Engineer: Which surface of this bacterial DUF2190 family protein does the antibody Fv cover?

Target: MMASQFVVDNQGVGMYPTLSMKVDTSADRDFSQTDLDANLTAGVVSDSNEAGMGAAGDKLFGKVVAVSAETDANGIPLTCTVQAGGVARFKYNTAAAPDLNQMVEVDGAGKVRVASAVDAFAPGGHKMRGVVIARDTTNETVDVWLG

Starting design: VH: EVQLQQSGPELVQPGASVKISCKTSGYISISMIIHWVKQSHGKSLEWIGGILFGDGDTSYKQSFKDKATLTVDKSSSTAYMELNSLTSEDSAVYYCATTSFNYWGQGTLVTVSA VL: DILLTQSPAILSVSPGERVSFSCRASQSIGIHLHWFQQRINGSPRLLIEYVTKLQSGIPSRFSGSGSGTDFTLTINSVESEDIADYYCQQVYQLPLTFGSGTKLEIK

In silico complex, binder last:
Amino acid sequence: MMASQFVVDNQGVGMYPTLSMKVDTSADRDFSQTDLDANLTAGVVSDSNEAGMGAAGDKLFGKVVAVSAETDANGIPLTCTVQAGGVARFKYNTAAAPDLNQMVEVDGAGKVRVASAVDAFAPGGHKMRGVVIARDTTNETVDVWLG
Amino acid sequence: EVQLQQSGPELVQPGASVKISCKTSGYISISMIIHWVKQSHGKSLEWIGGILFGDGDTSYKQSFKDKATLTVDKSSSTAYMELNSLTSEDSAVYYCATTSFNYWGQGTLVTVSA
Amino acid sequence: DILLTQSPAILSVSPGERVSFSCRASQSIGIHLHWFQQRINGSPRLLIEYVTKLQSGIPSRFSGSGSGTDFTLTINSVESEDIADYYCQQVYQLPLTFGSGTKLEIK
């Protein structure tokens, strides 16, 4: 069912939410088109409501699917588009590879990794976010149900 | 890069309370957690609890639920731990650490003397 | 609560020797185990996440292995700067717990 019945990224799902957000311009946390081309797309939200790569162990918010062509003075895109629901495909960190039915967190460099127990007290009633529903060891990716 | 700066050592009497600060600088995410860890002299590390920096939601080890209170002040980027009803068993070094324990504060020595 | 038992309590070795630190969990924790170093008067320092992921700035002589209940930290060739206490930590379930520690001594 999952491998054959789920549509990853924009195929046939049509209703997954996307958000337009400012890019987090903090060092080592911003997204570029080069990052997106390499599928380094796992994003978190800062307390200023900006999207970035975060730090290792942060709770996954969604997939950054686009960045603006307009940039600031340092060449950093001003805004990005974030897929915050449905199924999204991420590269995984091989040192902490998530498996089927495991929850994920970000690795801080645009990939996902297996979640730890610290994600269990995240607010909103959902203890973990993003369950792995498919895994591709050849391409080192996982398909994650974001909710 | 995140840096954690803790408040200085405390010498207190039994029955008193103490409030330890942990000022964060650098990256802060809505999902960042500040953990608190106790280390009594010559002993291992003991997790006290953690607090979500963004909304103040907490989790405690059961043995610390009535001993420790964790709070955050987002405007000053500072996490706090208050220890109440101090006894000699509370004498220890207390650390704060980030979500994945990759950054630690320098530790705060609390000494409870009669 | 998940008990982590480290053995031995003290390791005494010569410079250049290979050493291994043992950590045993009271139940399976998969790969949800981290290793820390604490030098005298220092804060704990994360060495390895998830059994095998070496942290940035940690020398390559450190490595980790294991899964489930039995885990090992290895220093391939001990140096004098490695004198410290070493702790394992499980992040499988709350409350988070640390091992009892192993002290590394030279000689």
């Amino acid at each position: 069912m999952m491998a054959s019945q789920f549509v990853v990224d924009n195929q046939g799902v049509g209703m997954y939410p996307t958000l337009s957000m400012k890019v987090d311009t903090s060092a080592d946390r911003d997204f570029s088109q080069t990052d997106l081309d390499a599928n380094l797309t796992a994003g978190v939200v800062s307390d200023s409501n900006e999207a970035g790569m975060g730090a290792a162990g942060d709770k996954l918010f969604g997939k950054v699917v686009a960045v603006s062509a307009e940039t600031d003075a340092n060449g950093i895109p001003l805004t990005c588009t974030v897929q915050a629901g449905g199924v999204a495909r991420f590269k995984y960190n091989t040192a902490a590879a998530p498996d089927l039915n495991q929850m994920v967190e970000v690795d801080g460099a645009g990939k996902v990794r297996v979640a730890s127990a610290v994600d269990a007290f995240a607010p909103g009633g959902h203890k973990m976010r993003g369950v792995v529903i498919a895994r591709d060891t050849t391409n080192e990716t996982v398909d994650v149900w974001l909710g | 890069e995140v840096q954690l700066q803790q408040s200085g050592p405390e010498l207190v009497q039994p029955g008193a309370s103490v409030k330890i600060s942990c000022k964060t600088s650098g990256y802060i995410s809505i999902s960042m957690i500040i953990h608190w860890v106790k280390q009594s002299h010559g002993k291992s590390l003991e997790w006290i609890g953690g607090i979500l920096f963004g909304d103040g939601d907490t989790s405690y080890k059961q043995s610390f639920k009535d001993k420790a209170t964790l709070t955050v002040d987002k405007s000053s980027s500072t996490a706090y731990m208050e220890l109440n009803s101090l006894t000699s068993e509370d004498s220890a070094v207390y650390y704060c650490a980030t979500t994945s324990f990759n950054y630690w504060g320098q530790g705060t020595l609390v000494t409870v003397s009669a | 609560d998940i008990l982590l038992t480290q053995s031995p309590a003290i390791l005494s070795v010569s410079p250049g020797e290979r050493v291994s630190f043992s950590c045993r969990a009271s139940q399976s924790i998969g790969i949800h185990l981290h290793w820390f170093q604490q030098r005298i008067n220092g804060s704990p320092r994360l060495l390895i996440e998830y059994v095998t992921k070496l942290q940035s700035g940690i020398p390559s002589r450190f490595s980790g292995s294991g899964s489930g209940t039995d885990f090992t930290l290895t220093i391939n060739s001990v140096e004098s700067e490695d004198i410290a206490d070493y702790y394992c930590q499980q992040v499988y379930q709350l409350p988070l717990t640390f091992g009892s520690g192993t002290k590394l001594e030279i000689k």

Analyst: The heavy chain lies over Val45 and the Gly54 to Lys59 stretch, and the light chain over Ala95, Ala96 and Arg113 to Ala117. Binder residues carry H: or L: and are numbered sequentially along each chain; target residues have no prefix. All the structures and binding effects we discuss are computed, not measured.

Engineer: The first trial is L:Y92W, in CDR-L3, where the tyrosine only grazes Ala117. What happens?

Analyst: Predicted binding is greatly reduced, so the tyrosine stays. No reliable pose emerges; perhaps the larger ring has no room.

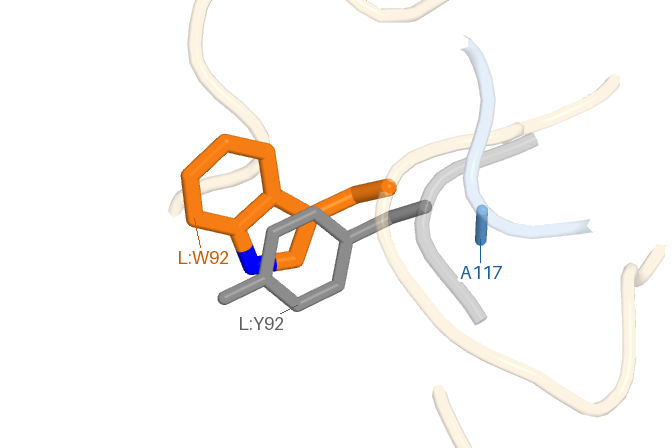
L:Y92W beside Ala117, with the old side chain gray, the new one orange and target residues blue. Only one of the repeated predictions is pictured each time, with dashes for its possible hydrogen bonds; only those that persist from model to model count as bonds in the text.

Engineer: What about H:D57E/H:S100Q/L:L94I? H:Asp57 skims Phe121 to Pro123, H:Ser100 hydrogen-bonds to the Ala56 backbone, and L:Leu94 rests against Ala117.

Analyst: This set is expected to hurt badly and is dropped. The pose is uncertain. Glutamine may be too long for the serine's bond, but no replacement can be singled out.

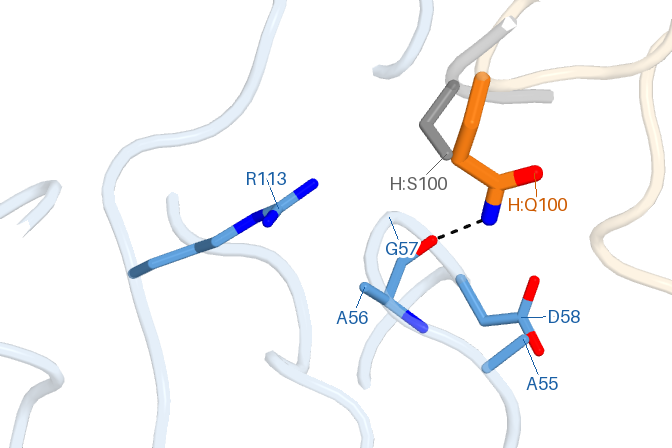
H:S100Q with Ala55 to Asp58 and Arg113.

Engineer: Next is H:Y27L/H:D57V/L:V91F. H:Tyr27 lies against Arg29, Gly54 and Ala55 and hydrogen-bonds to Asp58. H:Asp57 is peripheral, while L:Val91 touches Ser116 and bonds backbone to backbone with Ala117.

Analyst: Predicted binding is sharply reduced, and none is kept. There is no dependable pose, though losing the tyrosine hydroxyl or crowding the backbone bond with phenylalanine could contribute.

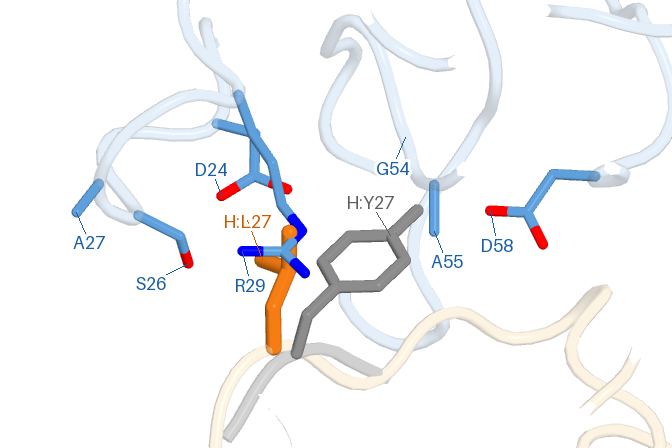
H:Y27L laid onto the earlier pose, near Arg29, Gly54, Ala55 and Asp58.

Engineer: And H:L52E? That CDR-H2 leucine sits against Ala122 and Pro123.

Analyst: It is expected to help, and this becomes the best design so far. The glutamate forms a salt bridge with Lys59, which probably outweighs the lost nonpolar contact. H:Ile28 also gains a backbone hydrogen bond with Asp47, while H:Asp55 leaves Pro123.

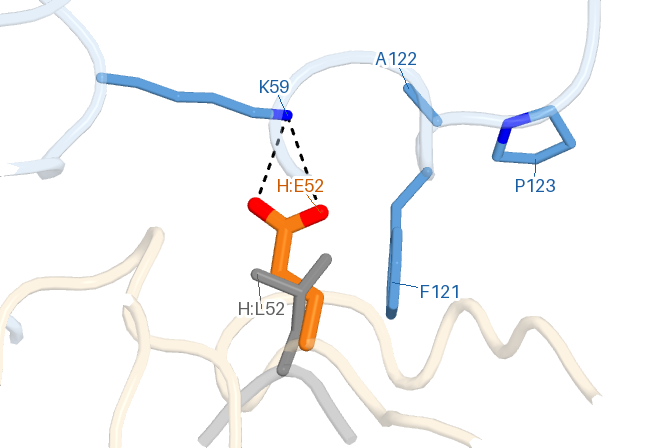
H:L52E with Lys59 and Phe121 to Pro123.

Engineer: On that design, consider H:I30E/L:Y50L. H:Ile30 touches Val45 and Asp47, with a backbone bond to Val45. L:Tyr50 covers Ala96, Arg113 and Val114, and hydrogen-bonds to Glu105 and the backbones of Val114 and Ser116.

Analyst: Predicted binding is much reduced, so both are discarded. With no trustworthy pose, I can only suggest that glutamate repels Asp47, or that leucine cannot reproduce the tyrosine's bonds.

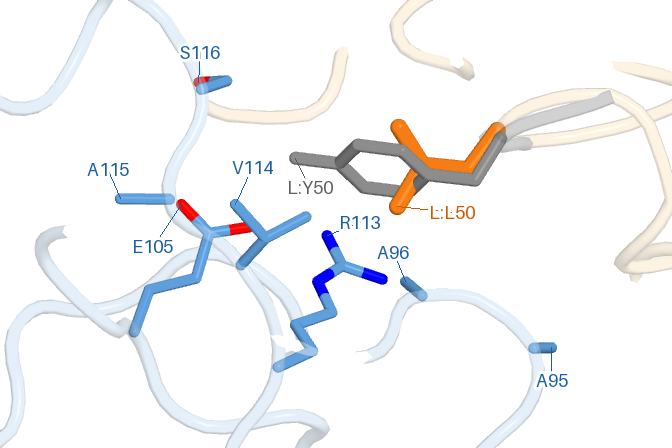
L:Y50L laid onto the earlier pose, near Ala96, Glu105 and Arg113 to Ser116.

Engineer: How does H:T58S/L:E49K fare? H:Thr58 brushes Phe121, and the framework residue L:Glu49 forms a salt bridge with Arg113.

Analyst: The pair is expected to hurt severely and is left behind. The complex has no convincing pose. Putting a positive charge opposite Arg113 is the likelier cause, though it isn't tested alone.

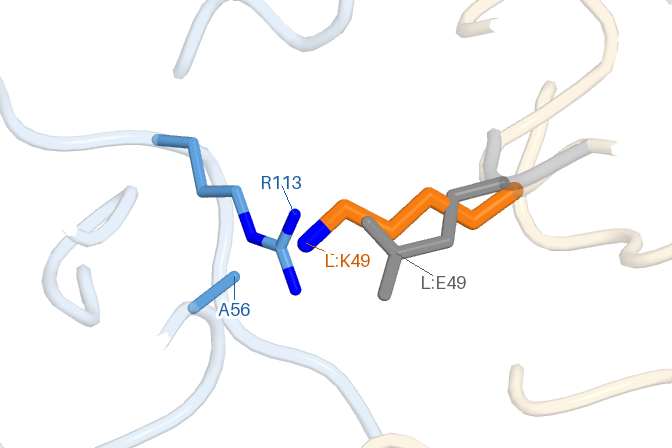
L:E49K laid onto the earlier pose, with Ala56 and Arg113.

Engineer: Back at the tyrosine grazing Ala117, what does L:Y92N do?

Analyst: Predicted binding is essentially unchanged, and the tyrosine remains. Asparagine makes the same faint contact, suggesting that the ring contributes little, even though a larger one is poorly tolerated.

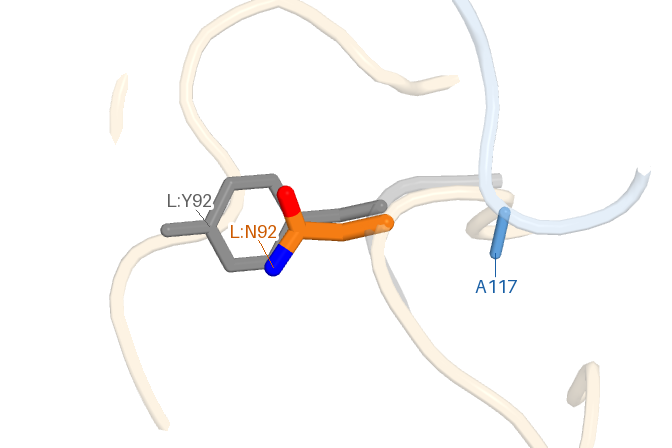
L:Y92N beside Ala117.

Engineer: And L:L96I, where the leucine only just reaches Ala117 and Val118?

Analyst: Predicted binding is heavily reduced, so leucine stays. No firm pose results, and such faint contacts don't explain why. Branching nearer the backbone might disturb CDR-L3 or its fit against the heavy chain.

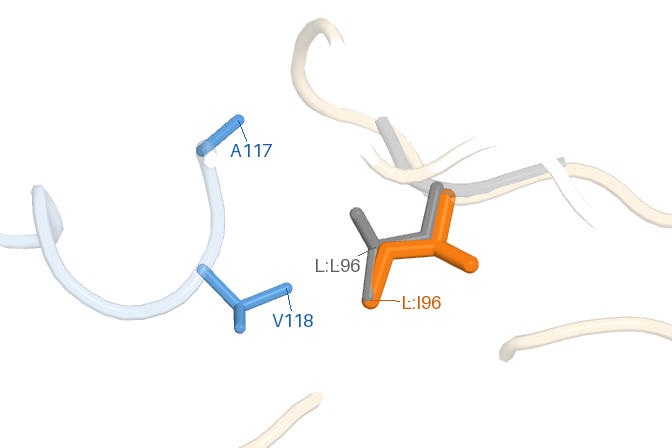
L:L96I near Ala117 and Val118.

Engineer: Now H:I28R/L:K53Q. H:Ile28, in CDR-H1, touches Asp47 and shares a backbone bond with it. L:Lys53 has no steady contact in this design.

Analyst: Predicted binding is improved, making this the best design so far. The arginine keeps the backbone bond, forms salt bridges with Asp24, Asp47 and Glu50, hydrogen-bonds to Ser26 and Ser48, and touches Ser46. L:Gln53 settles against Ala95, while L:Tyr50 loses its Ser116 bond. A positive group in that acidic patch plausibly explains the gain, but the two replacements aren't separated.

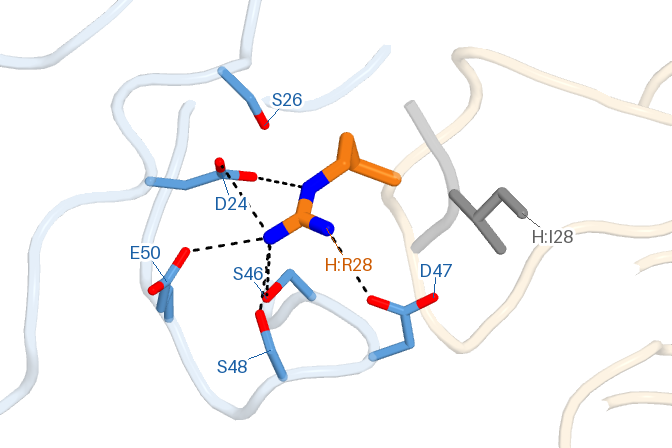
H:I28R among Asp24, Ser26, Ser46, Asp47, Ser48 and Glu50.

Engineer: What of L:Q55L, at a CDR-L2 glutamine with no lasting target contact?

Analyst: It leaves predicted binding about the same and isn't adopted. Leucine doesn't engage the target either. Elsewhere, L:Tyr50 regains its Ser116 bond while H:Glu52 and H:Asp55 lose salt bridges to Lys127, with little apparent net effect.

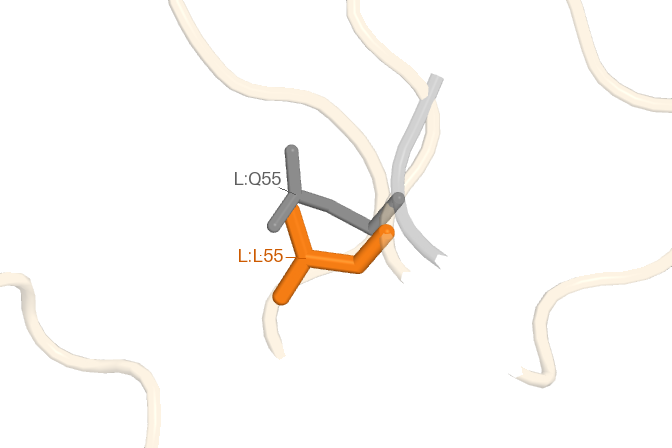
L:Q55L, with no target residue close enough to draw.

Engineer: Take H:S100W, replacing the CDR-H3 serine that bonds to the Ala56 backbone.

Analyst: That is expected to hurt greatly, so serine is retained. No credible pose is found. Tryptophan removes the hydroxyl and probably overfills a space suited to a small side chain.

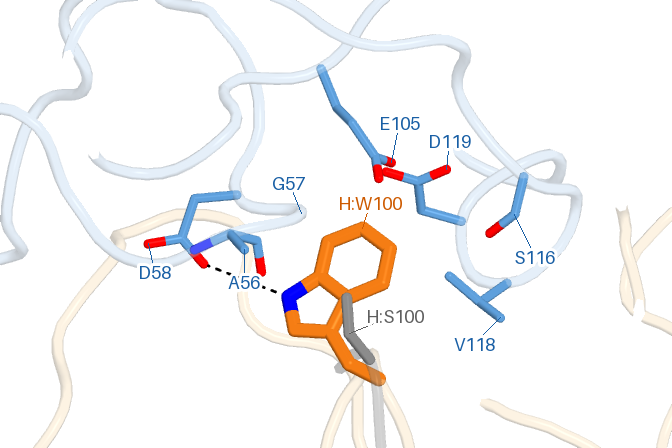
H:S100W near Ala56 to Asp58, Glu105, Ser116, Val118 and Asp119.

Engineer: How about H:T99R/L:Y92A? H:Thr99 lightly touches Gly57, Asp58 and Val118, and L:Tyr92 grazes Ala117.

Analyst: Predicted binding is about unchanged, and neither is carried forward. The arginine forms a salt bridge with Asp119, bonds to the Gly57 backbone and touches Val118, while the alanine still grazes Ala117. H:Tyr27, H:Ser29 and H:Ile33 each lose a contact, which may offset the gains.

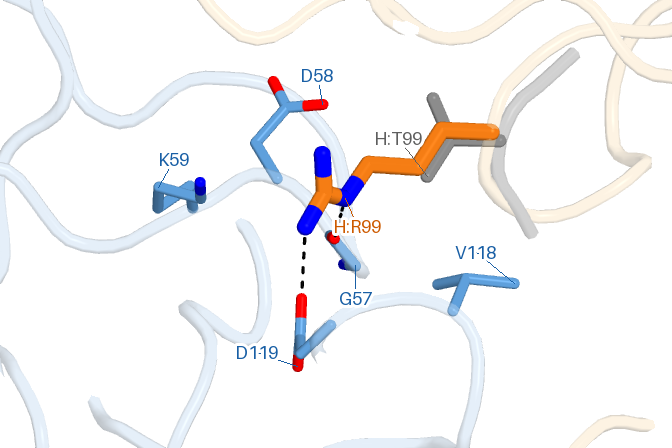
H:T99R with Gly57 to Lys59, Val118 and Asp119.

Engineer: Then L:Q53W, at the glutamine resting on Ala95?

Analyst: It is expected to make little difference, so glutamine stays. Tryptophan spreads over Asn93, Ala95, Ala96, Asp107 and Arg113, but H:Tyr27 shifts and loses its Asp58 bond. A broader contact here may simply trade against fit elsewhere.

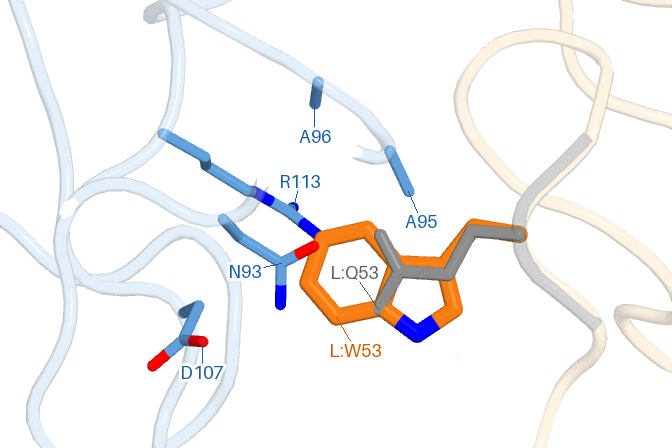
L:Q53W with Asn93, Ala95, Ala96, Asp107 and Arg113.

Engineer: What follows from H:R28K/H:S100V/L:Y50L? H:Arg28 spans the acidic patch, H:Ser100 bonds to Ala56, and L:Tyr50 covers Ala96, Arg113 and Val114, bonding to the Val114 backbone.

Analyst: Predicted binding is reduced, and the set is rejected. Lysine only skims Ser46 and Asp47, valine touches Ala56 without the bond, and leucine keeps only Arg113. All three lose polar contacts, so the blame can't be assigned. Charge alone seems unable to replace arginine's forked, hydrogen-bonding tip.

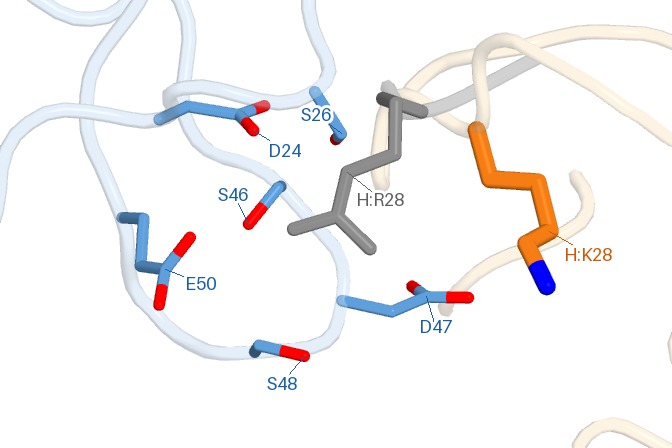
H:R28K with Asp24, Ser26, Ser46 to Ser48 and Glu50.

Engineer: And H:I51T, where the CDR-H2 isoleucine brushes Phe121?

Analyst: Predicted binding holds roughly steady, and isoleucine remains. Threonine brushes Phe121 too, so this side chain probably contributes little to the interface.

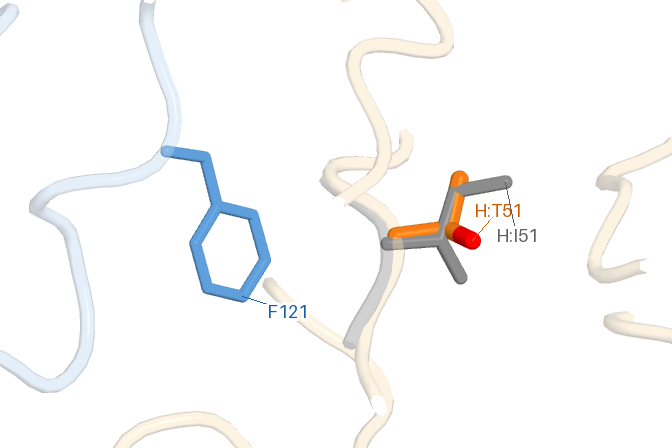
H:I51T beside Phe121.

Engineer: Consider H:I33Y/H:T99R. H:Ile33 lies against Asp119 and Phe121, and H:Thr99 skims Gly57, Asp58 and Val118.

Analyst: Together they leave predicted binding about unchanged and aren't kept. The tyrosine contacts Val118 instead. Arginine again pairs with Asp119 but also comes near the positive Lys59, and that repulsion, along with lost CDR-H1 contacts, may cancel the benefit.

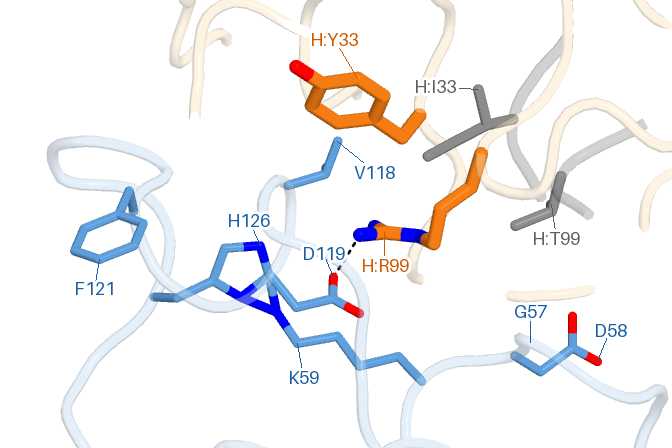
H:I33Y/H:T99R with Gly57 to Lys59, Val118, Asp119 and Phe121.

Engineer: What about H:G50N/H:G54Y/H:T99R? H:Gly50 just reaches Phe121, H:Gly54 has no steady contact, and H:Thr99 has those same light contacts.

Analyst: This combination is expected to help and becomes the best design so far. H:Tyr54 hydrogen-bonds to Asp47, H:Arg99 pairs with Asp119, and H:Asn50 grazes Val118. Since the arginine brings no clear gain with its earlier partners, the tyrosine's new bond is a plausible contributor, though nothing isolates it.

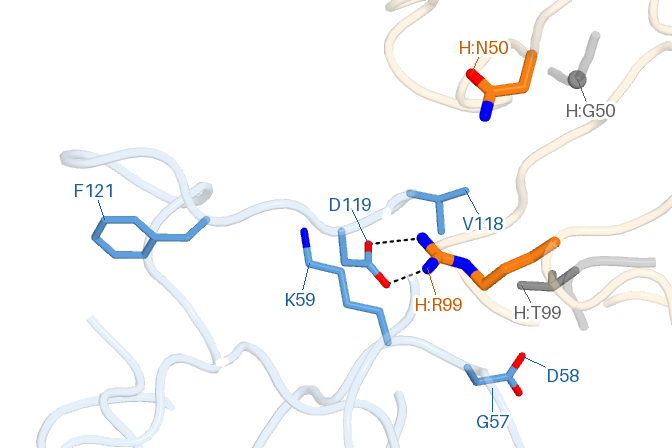
H:G50N/H:T99R with Gly57 to Lys59, Val118, Asp119 and Phe121.

Engineer: Which design comes out best overall?

Analyst: That one, carrying H:I28R/H:G50N/H:L52E/H:G54Y/H:T99R/L:K53Q. Its predicted binding is greatly improved over the start, and its interface is modelled with confidence.

Final design: VH: EVQLQQSGPELVQPGASVKISCKTSGYRSISMIIHWVKQSHGKSLEWIGNIEFYDGDTSYKQSFKDKATLTVDKSSSTAYMELNSLTSEDSAVYYCATRSFNYWGQGTLVTVSA VL: DILLTQSPAILSVSPGERVSFSCRASQSIGIHLHWFQQRINGSPRLLIEYVTQLQSGIPSRFSGSGSGTDFTLTINSVESEDIADYYCQQVYQLPLTFGSGTKLEIK

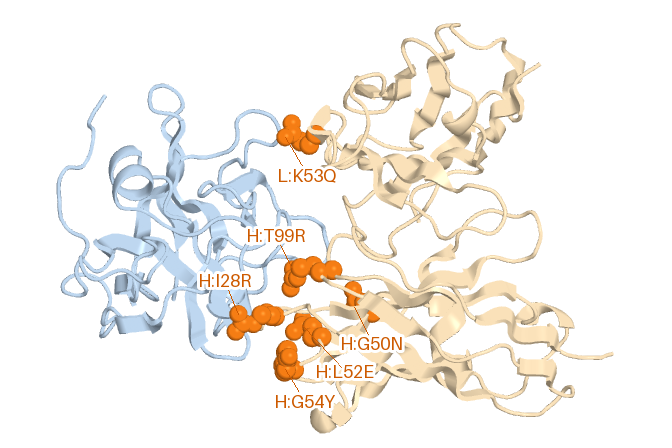
The final complex, with the target pale blue, the binder pale orange and side chains that differ from the start as orange spheres.

Engineer: So what does this target want from a binder?

Analyst: The predictions favor complementary charges around a close backbone fit. On the heavy chain, that means H:Arg28 reaching Asp24 and Glu50, hydroxyls from H:Tyr27 and H:Tyr54 for Asp58 and Asp47, and nonpolar H:Ile30 against Val45. H:Arg99 matches Asp119, although its own benefit is unproven. Glutamate is favored over leucine at H:52, even though its salt bridges don't persist in the final model.

On the light chain, they favor acidic L:Glu49 opposite Arg113, aromatic L:Tyr50 bonding to the Val114 and Ser116 backbones, and compact L:Val91 beside Ser116 and Ala117. The evidence for these comes from contacts and combined replacements. H:51, L:53 and L:55 tolerate the alternatives tried.

The predictions argue most directly against tryptophan at H:100 or L:92 and isoleucine at L:96. Less directly, they discourage placing like charges opposite Arg113 or Asp47, and giving up the hydrogen bonds of H:Arg28 or L:Tyr50.